A nanobody against the UPF0235 protein SAMN05444272_3700

A glycine, with no side chain to cover its backbone, lay at the heart of the site on the target, the UPF0235 protein SAMN05444272_3700. It began a short loop at the end of a helix, with lysines on one side and a pair of aspartates on the other. All structures and binding effects described here were computed, and experiments might show something different.

The target sequence, possibly a single domain of the protein: MSGAAKPWRLSGDDILIDVRLTPKAAKDGVDGLEILSDGRPVLKARVRAVPEKGAANKALTQLMAKTLGLPKSAVALDSGSTSRLKTLRIANPDADTQAQLDALCAEPSS

The starting nanobody: QVQLVESGGGLVQAGGSLRLSCAASGSISDIYRAGWYRQAPGKQRELVAAIYFNDRIAYADSVKGRFTLSRDNAKNTVYLQMNSLKPEDTAVYYCNVVSDESYWGQGTQVTVSS

In silico complex, binder last:
């Protein structure tokens, strides 16, 4: 039985990833797994971009693409455009994308 | 347009070494991932090694401890040092660079004779 909480799941051929975003941070980065107070697992992410006019959302999708080594077009916002809790969609993931997501969840926050 | 230029392939005896190079010609901003895939006849293309923007490196289990990926950011070049080569490493090796888009080299043949 799998017992590990995962912030990502399959959606057809795509992957959905739940993220908590902190804008106006000192550095861009994906900071590992967090379990929210309501029990939901998310990946923590920080972006330098300000939280206005979609700038933080664009920075987040670019950060995730960069972190997973995917083209920018592979990552899009699925939901949460005005919320710090967001869902990203990975189109056309490859065979190692899931392993990379699992590695991000297993790493300590930096 | 961006062109990836591969070099360093060839024929080598088992136990030998080769060093592959992949240089990007043209302008690529913000490289997210760079590395090597390989494809042997009748097999699917598989990841060999990739280096990410934060210097994290992933290796296929079959090459860990024998292959070393490195990069020279000033030259926009990635290198694959292949040591202790085995006949099963025989394949066409393809350079792959990911930024805004995914770019592929034409491939370089590596043949390891027993």
């Amino acid at each position: 039985m799998s017992g590990a909480a995962k912030p990502w799941r399959l959606s057809g051929d795509d992957i959905l990833i739940d993220v908590r975003l902190t804008p106006k941070a000192a550095k861009d980065g994906v900071d590992g797994l967090e379990i929210l107070s309501d029990g939901r697992p998310v990946l923590k992410a920080r972006v330098r971009a300000v939280p206005e006019k979609g700038a933080a959302n664009k920075a987040l999708t670019q950060l995730m693409a960069k972190t997973l080594g995917l083209p920018k077009s592979a990552v899009a916002l699925d939901s949460g455009s005005t919320s710090r809790l967001k869902t990203l969609r990975i189109a056309n993931p490859d065979a190692d994308t899931q392993a990379q997501l699992d590695a991000l969840c297993a790493e300590p926050s930096s | 347009q961006v062109q990836l230029v591969e070099s360093g392939g060839g024929l080598v005896q088992a136990g030998g070494s080769l060093r592959l190079s992949c240089a990007a010609s043209g302008s690529i901003s913000d490289i997210y991932r760079a590395g090597w895939y390989r494809q042997a006849p009748g097999k699917q293309r598989e990841l060999v090694a990739a280096i990410y923007f934060n210097d994290r490196i992933a290796y296929a289990d079959s090459v860990k401890g024998r292959f070393t990926l490195s990069r020279d950011n000033a030259k926009n070049t990635v290198y694959l040092q292949m040591n202790s080569l085995k006949p099963e490493d025989t394949a066409v090796y393809y350079c792959n660079v990911v930024s805004d888009e995914s770019y592929w080299g034409q491939g370089t043949q590596v043949t390891v004779s027993s």

Residues are numbered sequentially along each chain, without an antibody numbering scheme. The target's glycine was G69, followed by L70 and P71 and flanked by helical residues including K66, T67 and K72. Its D94, A95 and D96 formed a second loop, with Q100 in the helix beyond. Each trial altered the incumbent, the best design so far, and was compared with it. Substitutions always refer to the binder.

Trial 1 made R33D/D100E. The binder's R33, in CDR1, had rested on the target's G69 and formed salt bridges with D94 and D96, while its D100, in CDR3, had paired with the target's K72. Predicted binding was far weaker, and no reliable pose emerged. An aspartate facing two target aspartates would replace attraction with repulsion, a likely cause, though the substitutions were not tested separately.

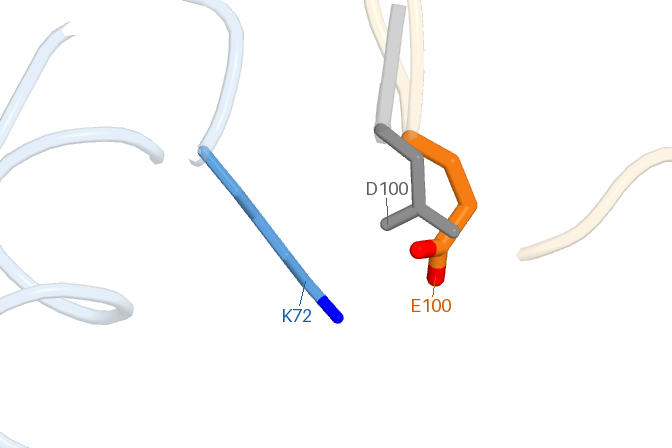
D100E overlaid near the target's K72, with the old side chain gray, the new one orange and target residues blue. Throughout, dashed lines are the polar contacts of just the one model drawn; the text follows the consensus of the predictions, so the two can differ.

Trial 2 tried Y32Q/Y52E. Y32 in CDR1 had lain against the target's A65, K66 and K72. Y52 in CDR2 had covered the target's L68, G69 and Q100, hydrogen bonding to the last. The pair was predicted to impair binding severely, leaving the placement uncertain. Both rings' packing surfaces were removed, and the new glutamate may have sat uncomfortably near the target's acidic loop.

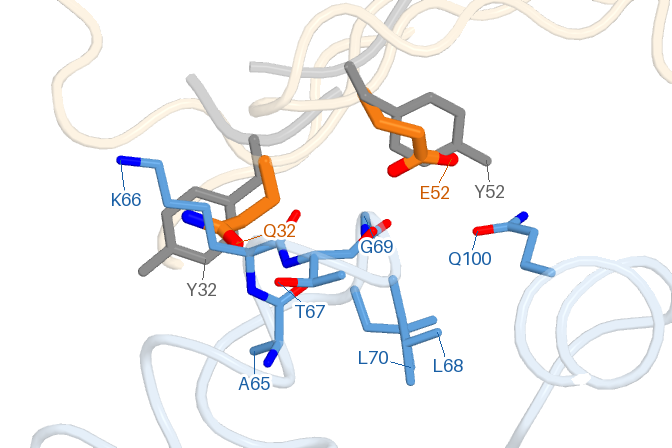
Y32Q/Y52E overlaid beside the target's A65, K66, G69 and Q100.

Trial 3 introduced S99T/S102Y in CDR3. S99 had only grazed the target's L70, P71 and K72, and S102 had brushed P71. The result was a predicted gain, and this design became the incumbent. T99 stayed peripheral, but Y102 packed against the target's P71 and hydrogen bonded to D94. Aromatic rings sit well on proline, so this may have offset the loss of the binder's D100 salt bridge to K72, although a contribution from T99 could not be excluded.

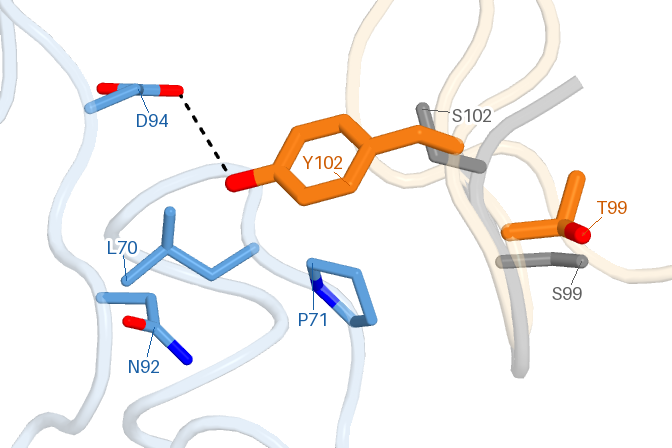
S99T/S102Y with the target's L70, P71 and D94.

Trial 4 placed F53Y/R56F in CDR2. F53 had leaned on the target's K66, and R56 had hydrogen bonded to the target's T67 backbone and Q100. Predicted binding was weaker. Y53 kept the K66 contact, whereas F56 merely lay against Q100. A phenyl ring cannot donate arginine's hydrogen bonds, which plausibly explained the decline.

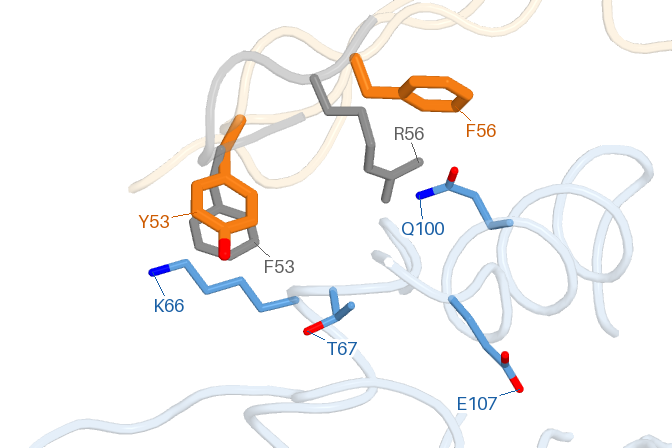
F53Y/R56F with the target's K66, T67 and Q100.

Trial 5 combined Y32L/F53W. Y32 had covered the target's A65 and K66, and F53 had also touched K66. A large predicted loss followed, with no dependable pose. Leucine may have been a poor replacement for a flat ring along the lysine's hydrocarbon stem, or tryptophan may have crowded this arrangement.

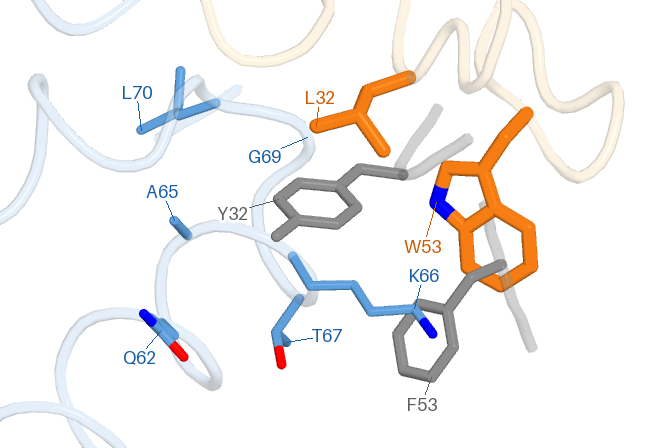
Y32L/F53W with the target's Q62, A65, K66 and T67.

Trial 6 made Y52N/Y102S. Y52 had packed on the target's L68, G69 and Q100, while Y102 had engaged P71 and D94. The combination was predicted to improve binding and became the incumbent, carrying T99 forward. N52 hydrogen bonded to the target's Q100, and the restored S102 lay against P71. Elsewhere, the binder's D30 gained a salt bridge to K66, and its framework Y37 a hydrogen bond to D94. Its R56 exchanged two hydrogen bonds for a salt bridge to D96. Smaller side chains perhaps let the nanobody settle differently, and Y102 was evidently dispensable here.

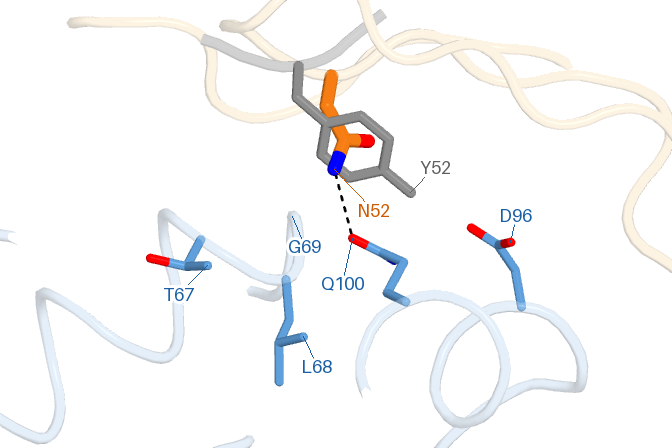
Y52N with the target's L68, G69, D96 and Q100.

Trial 7 tested D30K/V98L. D30 in CDR1 had paired with the target's K66, and V98 in CDR3 had nestled against L70 and P71. This was expected to hurt greatly, and the complex had no trustworthy pose. Lysine facing lysine would be repulsive, and the longer leucine may not have fitted against the loop. Either could have been responsible.

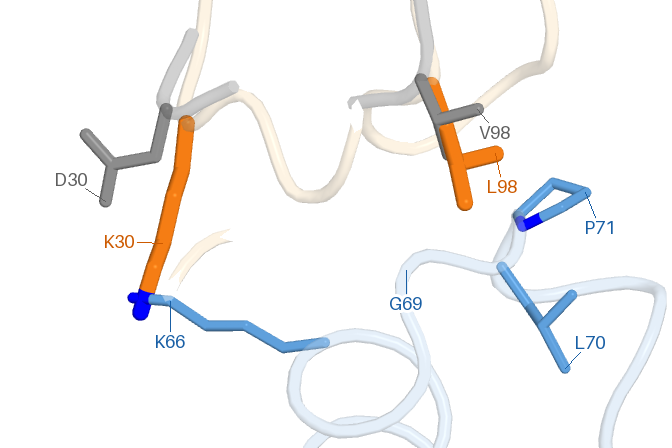
D30K/V98L overlaid near the target's K66, L70 and P71.

Trial 8 brought in D30S/N52G, at the binder residues that had bonded to the target's K66 and Q100, respectively. It was predicted to diminish binding. S30 scarcely reached K66 and G52 made no consistent contact, although the binder's V98 now also touched G69. Losing two polar interactions together was the likely cost.

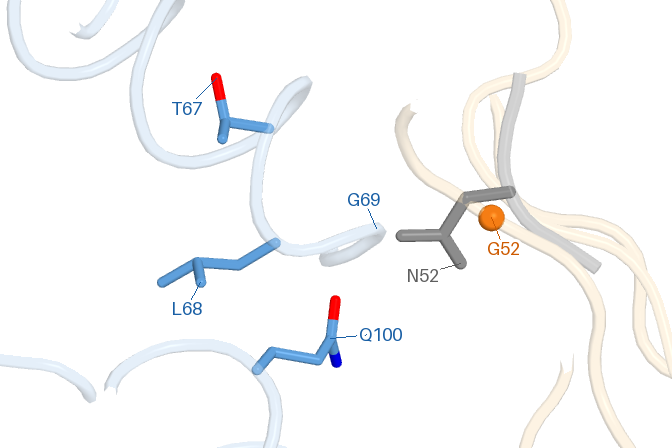
N52G with the target's T67, L68, G69 and Q100.

Trial 9 applied N52Y/F53W. N52 had hydrogen bonded to the target's Q100, and F53 had rested on K66. Predicted binding was weaker. Y52 packed on the target's G69 and Q100 and hydrogen bonded to D96 and Q100, while W53 kept the K66 packing and bonded to its backbone. However, the salt bridges from the binder's D30 to K66 and R33 to D96 disappeared, so the larger rings may have gained local contacts at the expense of charge pairs. That W53 permitted a pose here cast some suspicion on Y32L in trial 5.

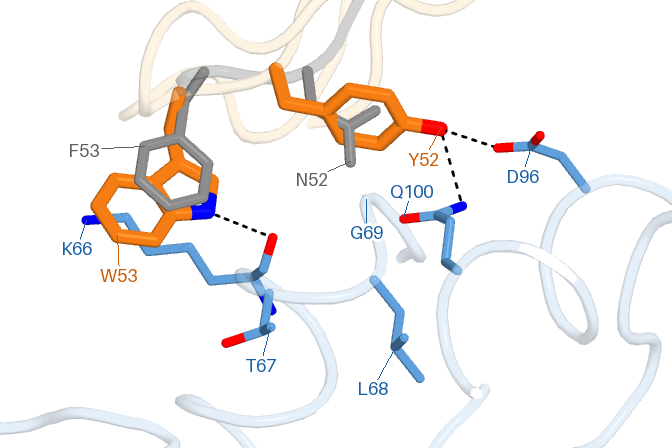
N52Y/F53W with the target's K66, G69, D96 and Q100.

Trial 10 made R56D/D100L. R56 had paired with the target's D96 and lain against its Q100, and the binder's D100 had shared a backbone-to-backbone hydrogen bond with K72. The predicted loss was large, with no settled pose. Leucine could in principle preserve a backbone bond, so placing an aspartate near the target's D96 was the more obvious suspect, though losing an acid near K72 may also have mattered.

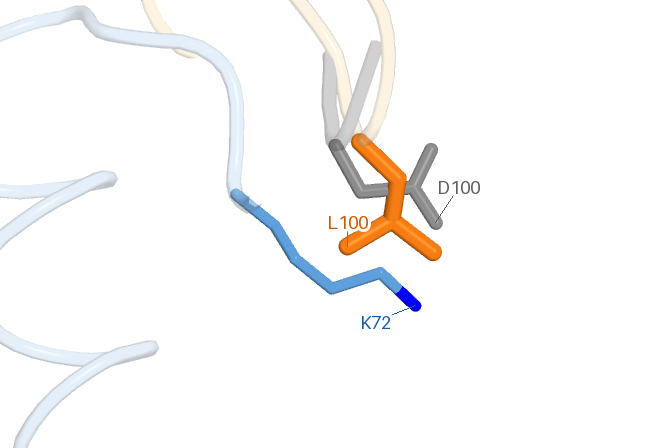
D100L overlaid near the target's K72.

Trial 11 paired R56Q/V98T. R56 had contacted the target's D96 and Q100, and V98 its L70 and P71. These substitutions were predicted to impair binding sharply. T98, similar to valine in shape, still packed on G69, L70 and P71. Q56 found no steady partner, and the binder's N52 lost its bond to Q100. The damage seemed to lie around CDR2, although a hydroxyl against the nonpolar loop could have added to it.

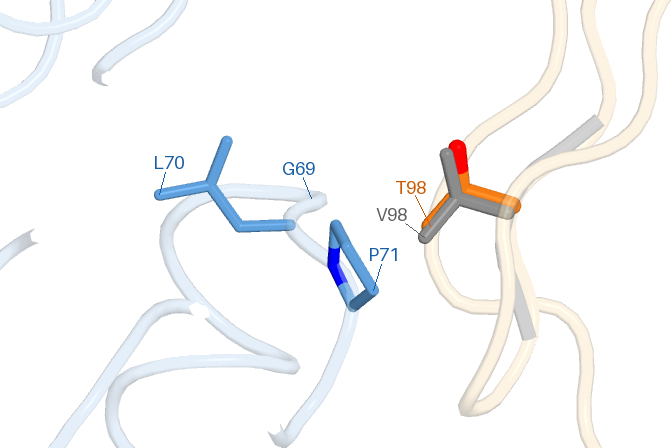
V98T with the target's G69, L70 and P71.

Trial 12 introduced R33G/R56V. Both arginines had formed salt bridges with the target's D96, with R33 also touching G69 and R56 touching Q100. Predicted binding was much weaker, and no convincing pose was found. Removing both positive charges presumably left the target's acidic loop without its main partners.

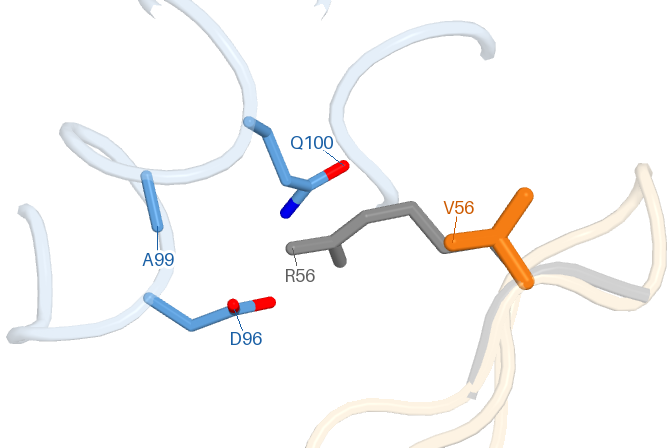
R56V overlaid near the target's D96, A99 and Q100.

Trial 13 tried R56I/V98P, replacing the arginine beside the target's D96 and Q100 and the valine against its L70 and P71. It was expected to hurt considerably. The nanobody took a different pose, with I56 just brushing the target's D31 and P98 lying on T67. Proline restricts the backbone and may have reshaped CDR3, while isoleucine offered no polar anchor.

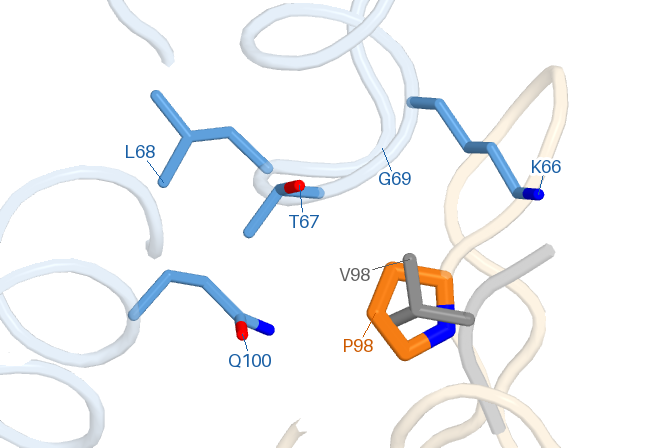
V98P, with the two binders superimposed, near the target's K66, T67, L68 and G69.

Trial 14 used R33S/R56L. R33 had reached the target's G69 and D96, and R56 its D96 and Q100. The outcome was a steep predicted loss, without a reliable pose. Serine is polar and leucine is fairly large, but neither supplies the reach and positive charge that probably suited this patch.

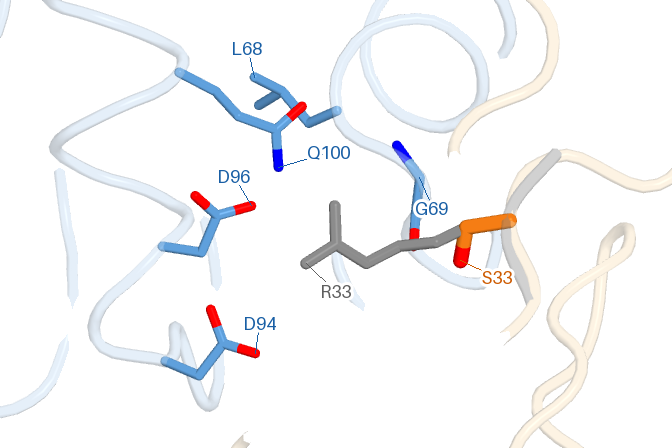
R33S overlaid near the target's G69, D94 and D96.

Trial 15 made A58P/D100S. A58 in CDR2 had sat against the target's D96, and the binder's D100 had bonded through its backbone to K72. The pair was predicted to diminish binding greatly, and the placement became uncertain. Proline may have distorted the strand leaving CDR2, and serine removed a negative charge near K72, but their effects could not be separated.

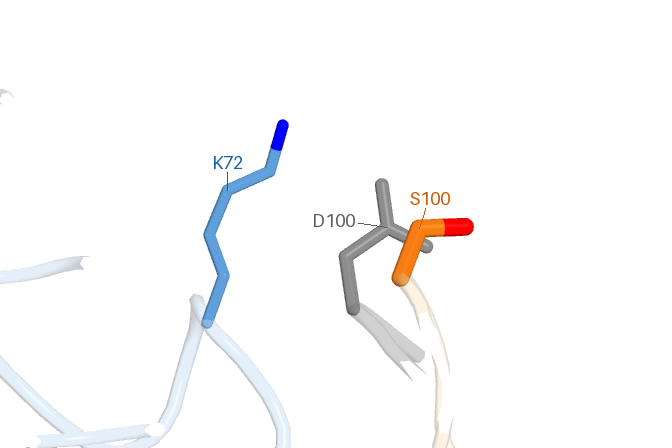
D100S overlaid near the target's K72.

Trial 16 tested N54D/D100E. N54 in CDR2 had no regular target contact, and the binder's D100 had its backbone bond to K72. Predicted binding was stronger, making this design the incumbent. E100 kept that bond and added packing against K72, perhaps through its extra methylene. D54 still made no steady contact, so contacts did not explain any part it played. The binder's framework L47 gained the target's A95, and R56 left D96 and Q100 for the T67 backbone. The presence of E100 here pointed to R33D as the main problem in trial 1.

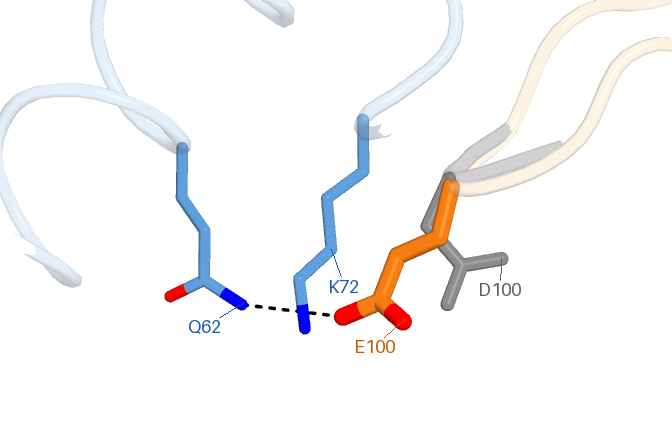
D100E with the target's Q62 and K72.

Trial 17 combined V98P/E100D. V98 had packed on the target's L70 and P71, and E100 had lain along K72 with a backbone bond to it. A large predicted loss resulted. The pose changed, with P98 only skimming the target's K66 through G69 and D100 skimming L70 and P71. Earlier incumbents had tolerated D100, and both designs containing P98 had shifted, so proline was the likelier cause.

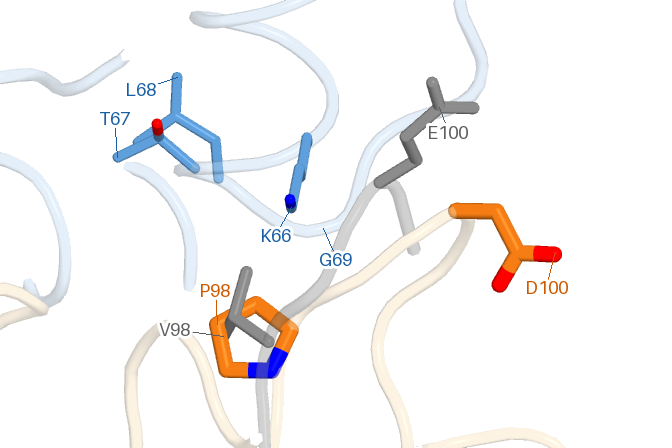
V98P/E100D, with the two binders superimposed, near the target's K66, T67, L68 and G69.

Trial 18 made N52F/R56V. N52 had hydrogen bonded to the target's Q100, and R56 to its T67 backbone. This was predicted to impair binding heavily. F52 made only glancing contacts and V56 had no steady ones. The binder's D30 also lost K66, and its Y37 lost D94. Neither new side chain could form the old hydrogen bonds, which may have loosened the wider interface.

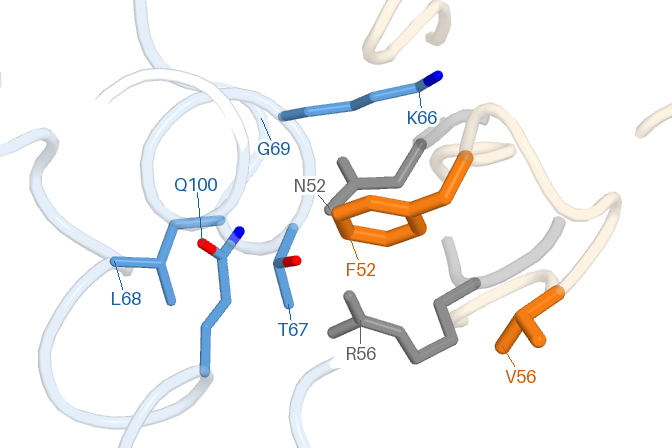
N52F/R56V with the target's T67, L68, G69 and Q100.

The best design overall came from trial 16 and carried Y52N/N54D/S99T/D100E relative to the start. Its predicted binding was far stronger than the starting nanobody's, and its interface was modelled with confidence.

The final sequence: QVQLVESGGGLVQAGGSLRLSCAASGSISDIYRAGWYRQAPGKQRELVAAINFDDRIAYADSVKGRFTLSRDNAKNTVYLQMNSLKPEDTAVYYCNVVTEESYWGQGTQVTVSS

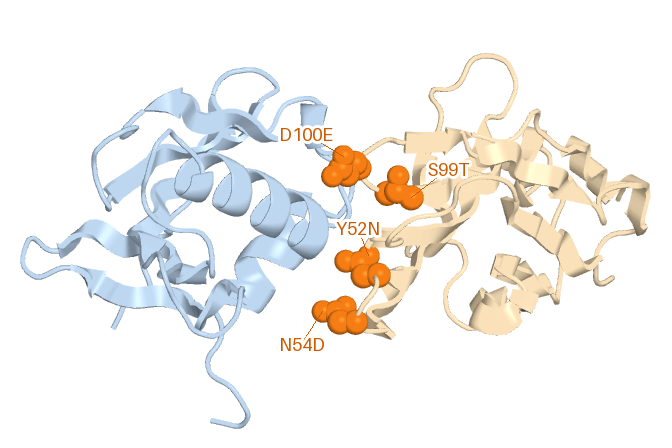
The whole final complex, with the target pale blue, the binder pale orange and side chains differing from the start as orange spheres.

The predictions favored a binder that matched the target's charges on both sides of G69, though paired substitutions made each position's role an inference. On the acidic side, they favored R33 reaching the target's D94 and D96, supported by the binder's Y37, L47 and A58. They also favored arginine at binder position 56, whose partners varied but whose every replacement accompanied a predicted loss, and a compact asparagine at 52 to hydrogen bond with the target's Q100.

On the basic side, the target's K66 was best served by an acid at binder position 30 and aromatic rings at 32 and 53, and its K72 by glutamate at 100. Between the two sides, the target's L70 and P71 suited a small, nonpolar valine at 98. The predictions argued against reversing the charges at binder positions 30, 33 and 56, putting proline at 58 or 98, and adding bulk in CDR2 at the cost of salt bridges elsewhere.